# Side-chain swaps in an antibody Fv against a STAS/SEC14 domain-containing protein

The target is a STAS/SEC14 domain-containing protein from an unclassified Sphingomonas.

Target sequence: MNGTFDIVVDADRDLVVMRLAGFFDADTLGRFLAARAVAARQLRCGPNRHLSLTDISAISIQAQDMVAAFGAVLADPSFRSRRLAFVVATSLARVQLRRALGRRIDHDVAFFTDHAAAMRWLLTADARQVAA

Starting Fv, numbered sequentially along each chain: VH: EVKLHQSGAELVNPGASVKISCKAPGYTSRIPRVEWVKQRPGHGLEWIGEIDVEYGATNYNEKFKDKATFTADTSSNTAYMQLSSLTSDDSAVYYCAKNRLGYWGQGTTVTVSS VL: DIELTQSPSSMYASLGERVTITCKASQDIDKALNWFQQKPGKSPKTLIYHADRLQDGVPSRFSGSGSGQDYSLIISSLEFEDMGIYYCLQSYSDPYTFGGGTKLELK

Predicted complex (target, then binder):
Amino acid sequence: MNGTFDIVVDADRDLVVMRLAGFFDADTLGRFLAARAVAARQLRCGPNRHLSLTDISAISIQAQDMVAAFGAVLADPSFRSRRLAFVVATSLARVQLRRALGRRIDHDVAFFTDHAAAMRWLLTADARQVAA
Amino acid sequence: EVKLHQSGAELVNPGASVKISCKAPGYTSRIPRVEWVKQRPGHGLEWIGEIDVEYGATNYNEKFKDKATFTADTSSNTAYMQLSSLTSDDSAVYYCAKNRLGYWGQGTTVTVSS
Amino acid sequence: DIELTQSPSSMYASLGERVTITCKASQDIDKALNWFQQKPGKSPKTLIYHADRLQDGVPSRFSGSGSGQDYSLIISSLEFEDMGIYYCLQSYSDPYTFGGGTKLELK
């Protein structure tokens, strides 16, 4: 029920893997952003040169103000990664994410239901950026 | 400190193929991302490409895409690079490396005879 | 491909001297630059990553600086074991490319 998050950095792959689950409130979002900032210090690449996998397959439907807050985070250039893969469980979550991303950019973002597929896409340098 | 061990020196005929191995220690639970570099005397260093051993993702320098083929064996923590259709230009020392070229193998000398 | 031009191609320096080696990229590479040392018959050894971050186990007399297209490796006080060839590498875009090297010899 309560919002949870997990952040793992794989510095060898220039990769940040995040898992978000449950219902987020502003306090949990704040803790997540702080934890992500600390975790990002483990990266060996420069800002915005890392890969991101965000697994939200266990996330609950969020309140409107939290959807807006997540959208603001995704739009912030300081948090942008070179490529971003989402692992999603439902088409509704995918639609909500596409709506939140549509004003920022969409050529370096892809959506998956399978973690290994997302990782393969992120790790292939010649892969074309394909908006899902 | 993880040390990479490469297979030994190779003396081969033009037109042949050679397969170089790069092994990470067995105590490593995750298979590393392995990068390959060529060094010829007087020509410096050239990045050949990389393979992610766990996911099989490969990235080749276009210059080497028809020359080098990366494979891996996850059960032995071993990455391989095969060089095909060898010519004298392929005579070099070849290195494998991990952690964004942070840790290097000892090198494998390939000599293509005339 | 992004070209890296190292200067000088070779140099002589005395023990205790401050040594500066430069690397110029053909485009902005946003600090995606590493420095390596290679001694005769040995594998390259990473000194600096991300332009100015010291690799673990590398002596603090080594430092890096720069941004955009212009980068430098600095040895604050040259020691005998610092002789060898130094390379820069860009990891901004594929293919990754190396500079031509700088040979550092004792005067």

Every structure and binding verdict here comes from computation, with none measured by experiment.

## Heavy-chain G56R with light-chain Y49R and Y92S

Q: How do these swaps alter the interaction with the target?

A: The predicted interaction is greatly diminished, with no reliable pose. Light-chain Tyr49 and Tyr92 had rested against target Arg44 and Arg49, while heavy-chain Gly56 grazed target Arg120. Removing two rings and adding arginines near arginines could each be costly, but the effects cannot be separated. The starting design remains the reference.

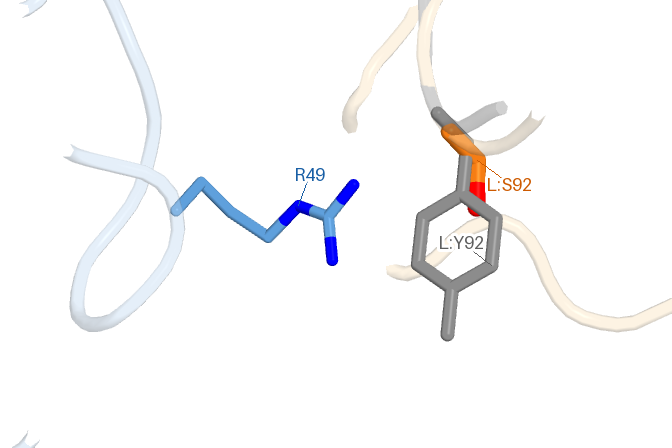
Light-chain Y92S beside target Arg49, overlaid on the earlier pose, with the old side chain gray, the new one orange and target residues blue. Dashes in these pictures mark polar contacts in a single prediction; the text counts only contacts that most of the models share.

## Light-chain D30R

Q: Does D30R outperform the reference at binding?

A: No, they are predicted to perform alike. In CDR-L1, Asp30 brushes target Pro47 and Arg49, and Arg30 merely brushes Gly46 and Pro47. Such glancing contact may explain why reversing the charge matters little. The swap is not kept.

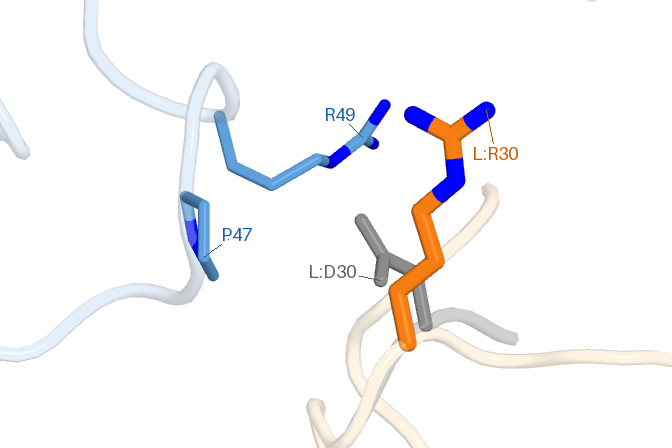
Light-chain D30R with target Pro47 and Arg49.

## Heavy-chain R30K, R33N and Y55S

Q: Is this combination likely to harm binding?

A: Yes, the predicted harm is large, and no dependable pose emerges. Heavy-chain Arg30 had paired with target Asp10, and Arg33 lay lightly against Asp12 and Arg13. Tyr55, in CDR-H2, had packed against target Arg13, Ala116, Met119 and Leu123, its backbone hydrogen-bonding to Arg120. Serine cannot cover that surface, making Y55S a suspect, though it is not isolated here.

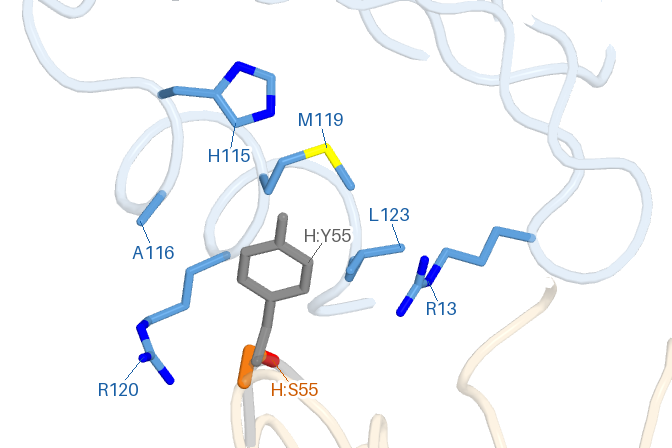
Heavy-chain Y55S overlaid on the earlier pose, with target Arg13, Ala116, Met119, Leu123 and neighbours.

## Heavy-chain Y55K

Q: Does Y55K gain or lose affinity?

A: It loses a great deal of predicted affinity and cannot be placed with confidence. This single swap shows that the position matters. Lysine is long but lacks the broad face that tyrosine lays against the target's helices, and it would bring positive charge near target Arg13 and Arg120.

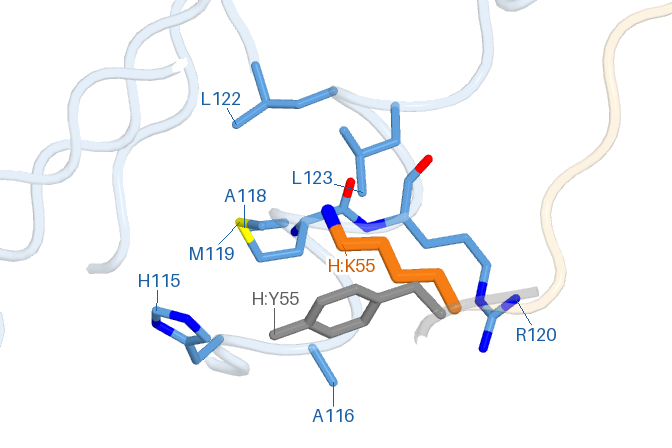
Heavy-chain Y55K overlaid on the earlier pose, with target Ala116, Met119, Arg120, Leu123 and neighbours.

## Light-chain A32E

Q: How does A32E fare against the reference?

A: It fares better in the prediction. Ala32, in CDR-L1, had no lasting contact. Glu32 hydrogen-bonds to the backbone of target Gly46 and packs against Arg49, although light-chain Arg53 loses its bond to the backbone of target Leu43. A longer, acidic side chain seems to suit this arginine-flanked loop. This design becomes the reference.

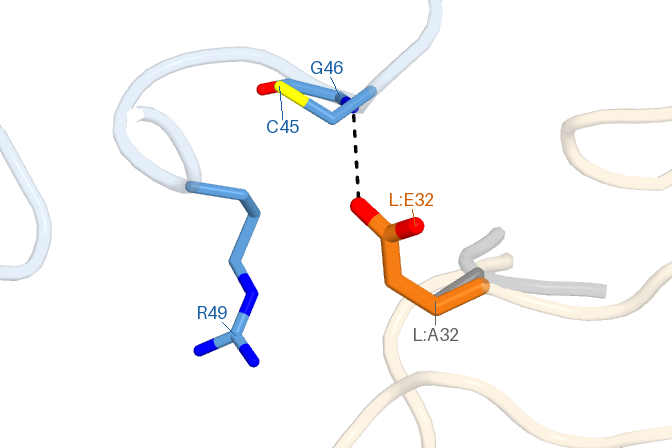
Light-chain A32E with target Cys45, Gly46 and Arg49.

## Heavy-chain D52S

Q: What does D52S do to the interaction?

A: The modelled interaction is sharply diminished, leaving no trustworthy pose. Asp52, in CDR-H2, had formed a salt bridge with target Arg13 and packed against Leu123. Serine is shorter and uncharged. Heavy-chain Glu54 also pairs with that arginine, but apparently cannot compensate. Asp52 stays.

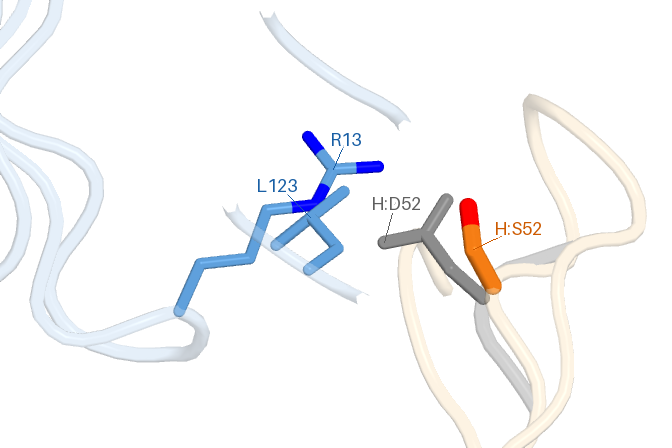
Heavy-chain D52S overlaid on the earlier pose, with target Arg13 and Leu123.

## Heavy-chain Y55A with light-chain R53F and S91E

Q: Does this variant outperform the reference?

A: No, it is predicted to underperform badly, without a convincing pose. Light-chain Arg53 had only skimmed target Leu43 and Arg44, and Ser91 had skimmed Arg49. Stripping the well-packed heavy-chain Tyr55 down to alanine is the likeliest cause, although the other swaps may contribute.

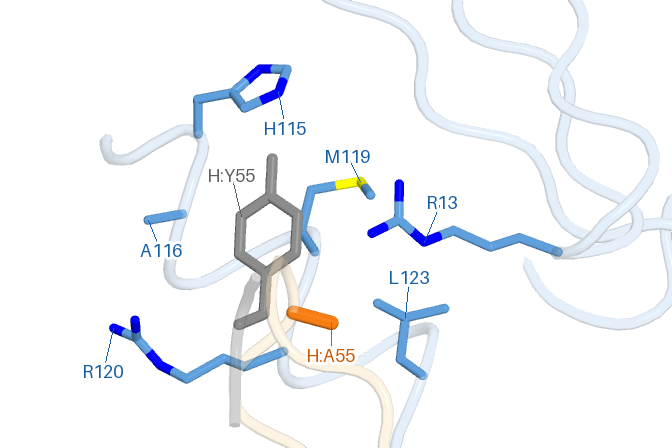
Heavy-chain Y55A overlaid on the earlier pose, with target Arg13, Ala116, Met119, Leu123 and neighbours.

## Heavy-chain Y55L

Q: Is Y55L likely to be harmful to binding?

A: Yes, it is predicted to be very harmful, and again the pose is uncertain. Leucine is uncharged and hydrophobic, so lysine's charge cannot be the whole story at this position. The patch formed by target Arg13, Ala116, Met119 and Leu123 seems to need tyrosine's size and flat ring. Tyr55 stays.

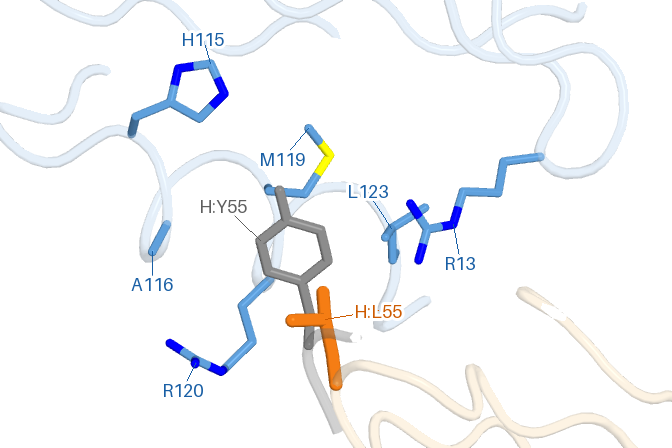
Heavy-chain Y55L with target Arg13, Ala116, Met119, Leu123 and neighbours.

## Heavy-chain V53I and A57V

Q: Does this pair gain or lose affinity?

A: It gains predicted affinity. Both positions lie in CDR-H2, where neither Val53 nor Ile53 steadily touches the target. Ala57 reached only target Leu123, whereas Val57 also packs against Arg120 and Thr124. Valine's extra methyl groups plausibly fill space along the helix end, though an indirect effect of Ile53 remains possible. Both swaps enter the reference.

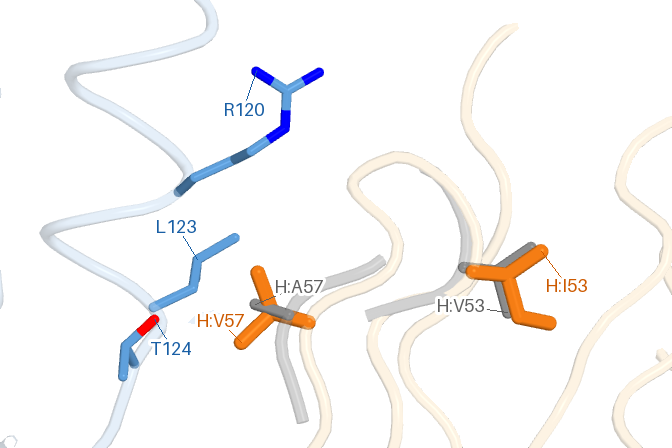
Heavy-chain A57V and V53I with target Arg120, Leu123 and Thr124.

## Heavy-chain G102R with light-chain D30R

Q: How does this variant compare with the reference?

A: It fares worse in the model. Heavy-chain Gly102, in CDR-H3, made no steady contact, while Arg102 brings positive charge close to target Arg44. Light-chain position 30 remains a glancing contact. Light-chain Tyr49 and His50 stop packing on target Arg44 and Gly46, and heavy-chain Arg30 loses its salt bridge to target Asp10. Repulsion from the basic loop may be responsible, and neither swap is kept.

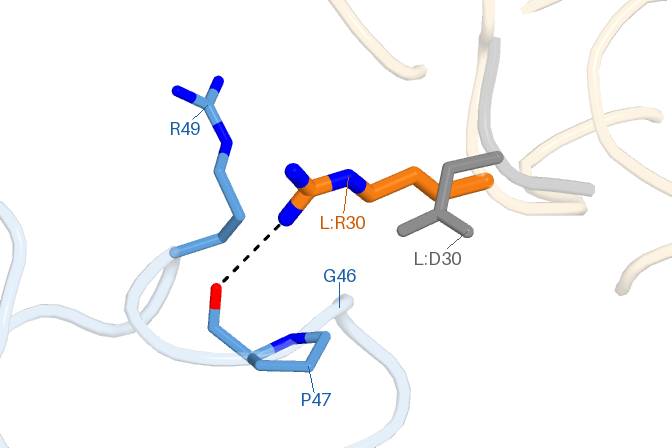
Light-chain D30R with target Gly46, Pro47 and Arg49, the old binder overlaid on the new pose.

## Light-chain Q55E, S93A and D94Q

Q: How do these swaps change the interaction?

A: The predicted interaction is enhanced. In CDR-L2, Gln55 had hydrogen-bonded to target Arg44, and Glu55 makes a salt bridge there with nearly the same shape. In CDR-L3, position 93 stays out of steady contact and position 94 still grazes target Ala125. Heavy-chain Arg30 loses both its pairing with target Asp10 and its unfavorable closeness to Arg13. The new salt bridge is a plausible but unisolated cause, and all three swaps join the reference.

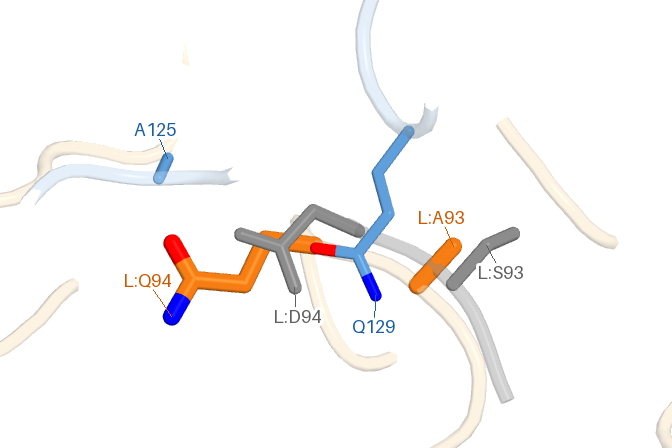
Light-chain D94Q and S93A with target Ala125 and Gln129.

## Heavy-chain R33H with light-chain E55Q and A93N

Q: Does this design bind better than the reference?

A: No, it is expected to underperform. Heavy-chain Arg33, in CDR-H1, had hydrogen-bonded to the backbone of target Asp12, which the shorter His33 hardly reaches. Light-chain Gln55 reduces the salt bridge with target Arg44 to a hydrogen bond, and Asn93 only brushes target Arg49. Either weakened polar contact could explain the decline. The reference stands.

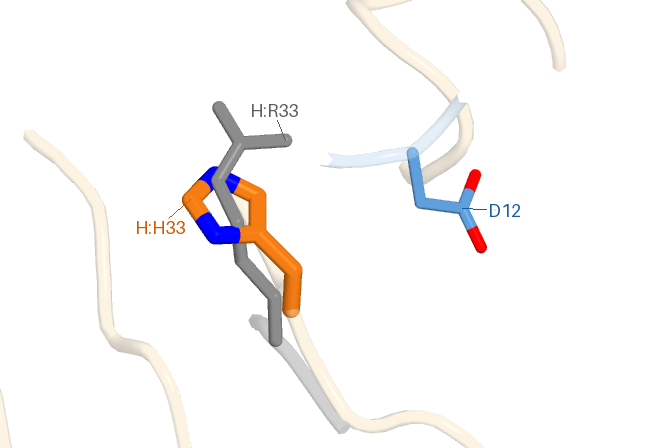
Heavy-chain R33H with target Asp12.

## Heavy-chain G102R

Q: Is G102R alone likely to harm binding?

A: No, it is predicted to be roughly neutral. Where glycine had no steady contact, Arg102 packs against target Arg44, which may offset their like charges. Heavy-chain Tyr55 adds packing on target Arg120, and heavy-chain Arg30 again pairs with target Asp10 while approaching Arg13. With no clear gain, Gly102 stays.

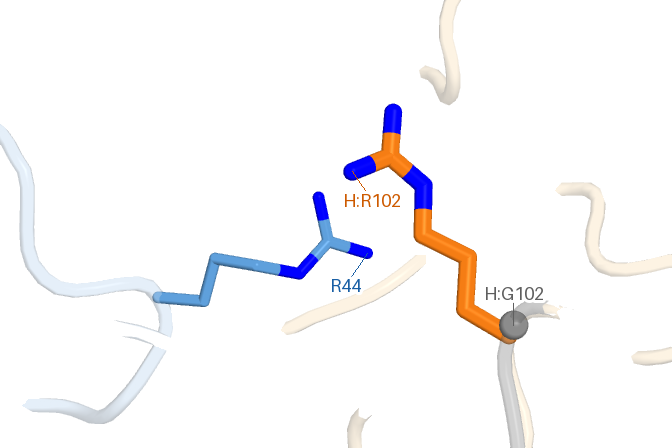
Heavy-chain G102R with target Arg44.

## Heavy-chain V34A and N99G with light-chain D30R

Q: Does this variant gain or lose affinity?

A: Neither; predicted affinity is about unchanged. Heavy-chain position 34 has no steady contact either way, and Gly99 gives up the backbone hydrogen bond that Asn99 made to target Asp12. Light-chain Arg30 gains a bond to the backbone of target Pro47 but sits near the positive Arg49. These effects may cancel, and none of the swaps is carried forward.

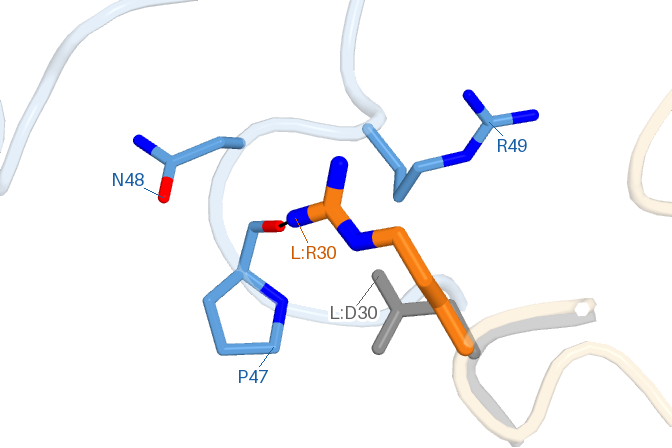
Light-chain D30R with target Pro47, Asn48 and Arg49.

## Heavy-chain G102R with light-chain S91N

Q: How does this pair fare against the reference?

A: It is predicted to fare worse. Heavy-chain Arg102 again approaches target Arg44, now without packing on it, and light-chain Tyr49 and Glu55 lose their hold on that arginine. New contacts from heavy-chain Lys98 to target Asp12 and heavy-chain Tyr55 to target Arg120 apparently fall short of compensating. Since G102R alone was neutral, S91N seems to tip the balance, but light-chain position 91 has no steady contact before or after to explain how. The reference is retained.

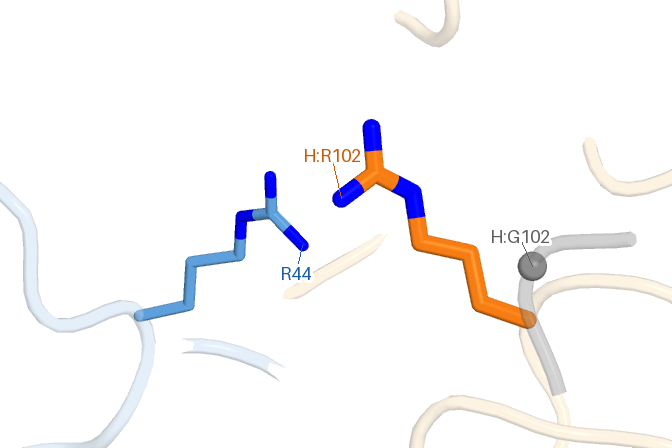
Heavy-chain G102R beside target Arg44.

## What this target wants from a binder

The best design carries heavy-chain V53I and A57V with light-chain A32E, Q55E, S93A and D94Q. It has a confidently modelled interface and is predicted to bind far better than the start.

Final sequence: VH: EVKLHQSGAELVNPGASVKISCKAPGYTSRIPRVEWVKQRPGHGLEWIGEIDIEYGVTNYNEKFKDKATFTADTSSNTAYMQLSSLTSDDSAVYYCAKNRLGYWGQGTTVTVSS VL: DIELTQSPSSMYASLGERVTITCKASQDIDKELNWFQQKPGKSPKTLIYHADRLEDGVPSRFSGSGSGQDYSLIISSLEFEDMGIYYCLQSYAQPYTFGGGTKLELK

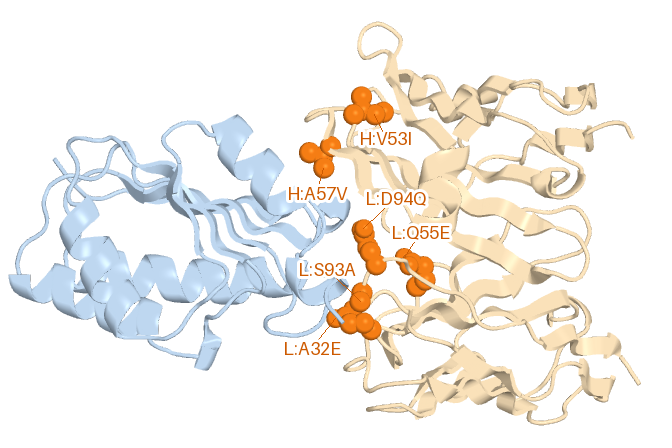
The final complex, with the target pale blue, the binder pale orange and side chains that differ from the start as orange spheres.

On the heavy chain, the predictions favor tyrosine at 55 against target Arg13, Ala116, Met119 and Leu123, with acidic Asp52 and Glu54 pairing with target Arg13. A small branched side chain, Val57, suits target Arg120, Leu123 and Thr124. The best model also has heavy-chain Asn59 bonding to the target backbone at Leu123 and Ala125, and heavy-chain Arg33 and Arg100 engaging target Asp12 and Asp14, respectively.

On the light chain, they favor acids and aromatics around the target's basic loop: Glu32 at the backbone of target Gly46, Glu55 and Tyr49 at target Arg44, and Tyr92 at target Arg49.

Above all, the predictions argue against replacing heavy-chain Tyr55 with a non-aromatic residue or trading heavy-chain Asp52 for serine. Extra arginines near the target's basic loop are also best avoided, since designs carrying them at best match the reference.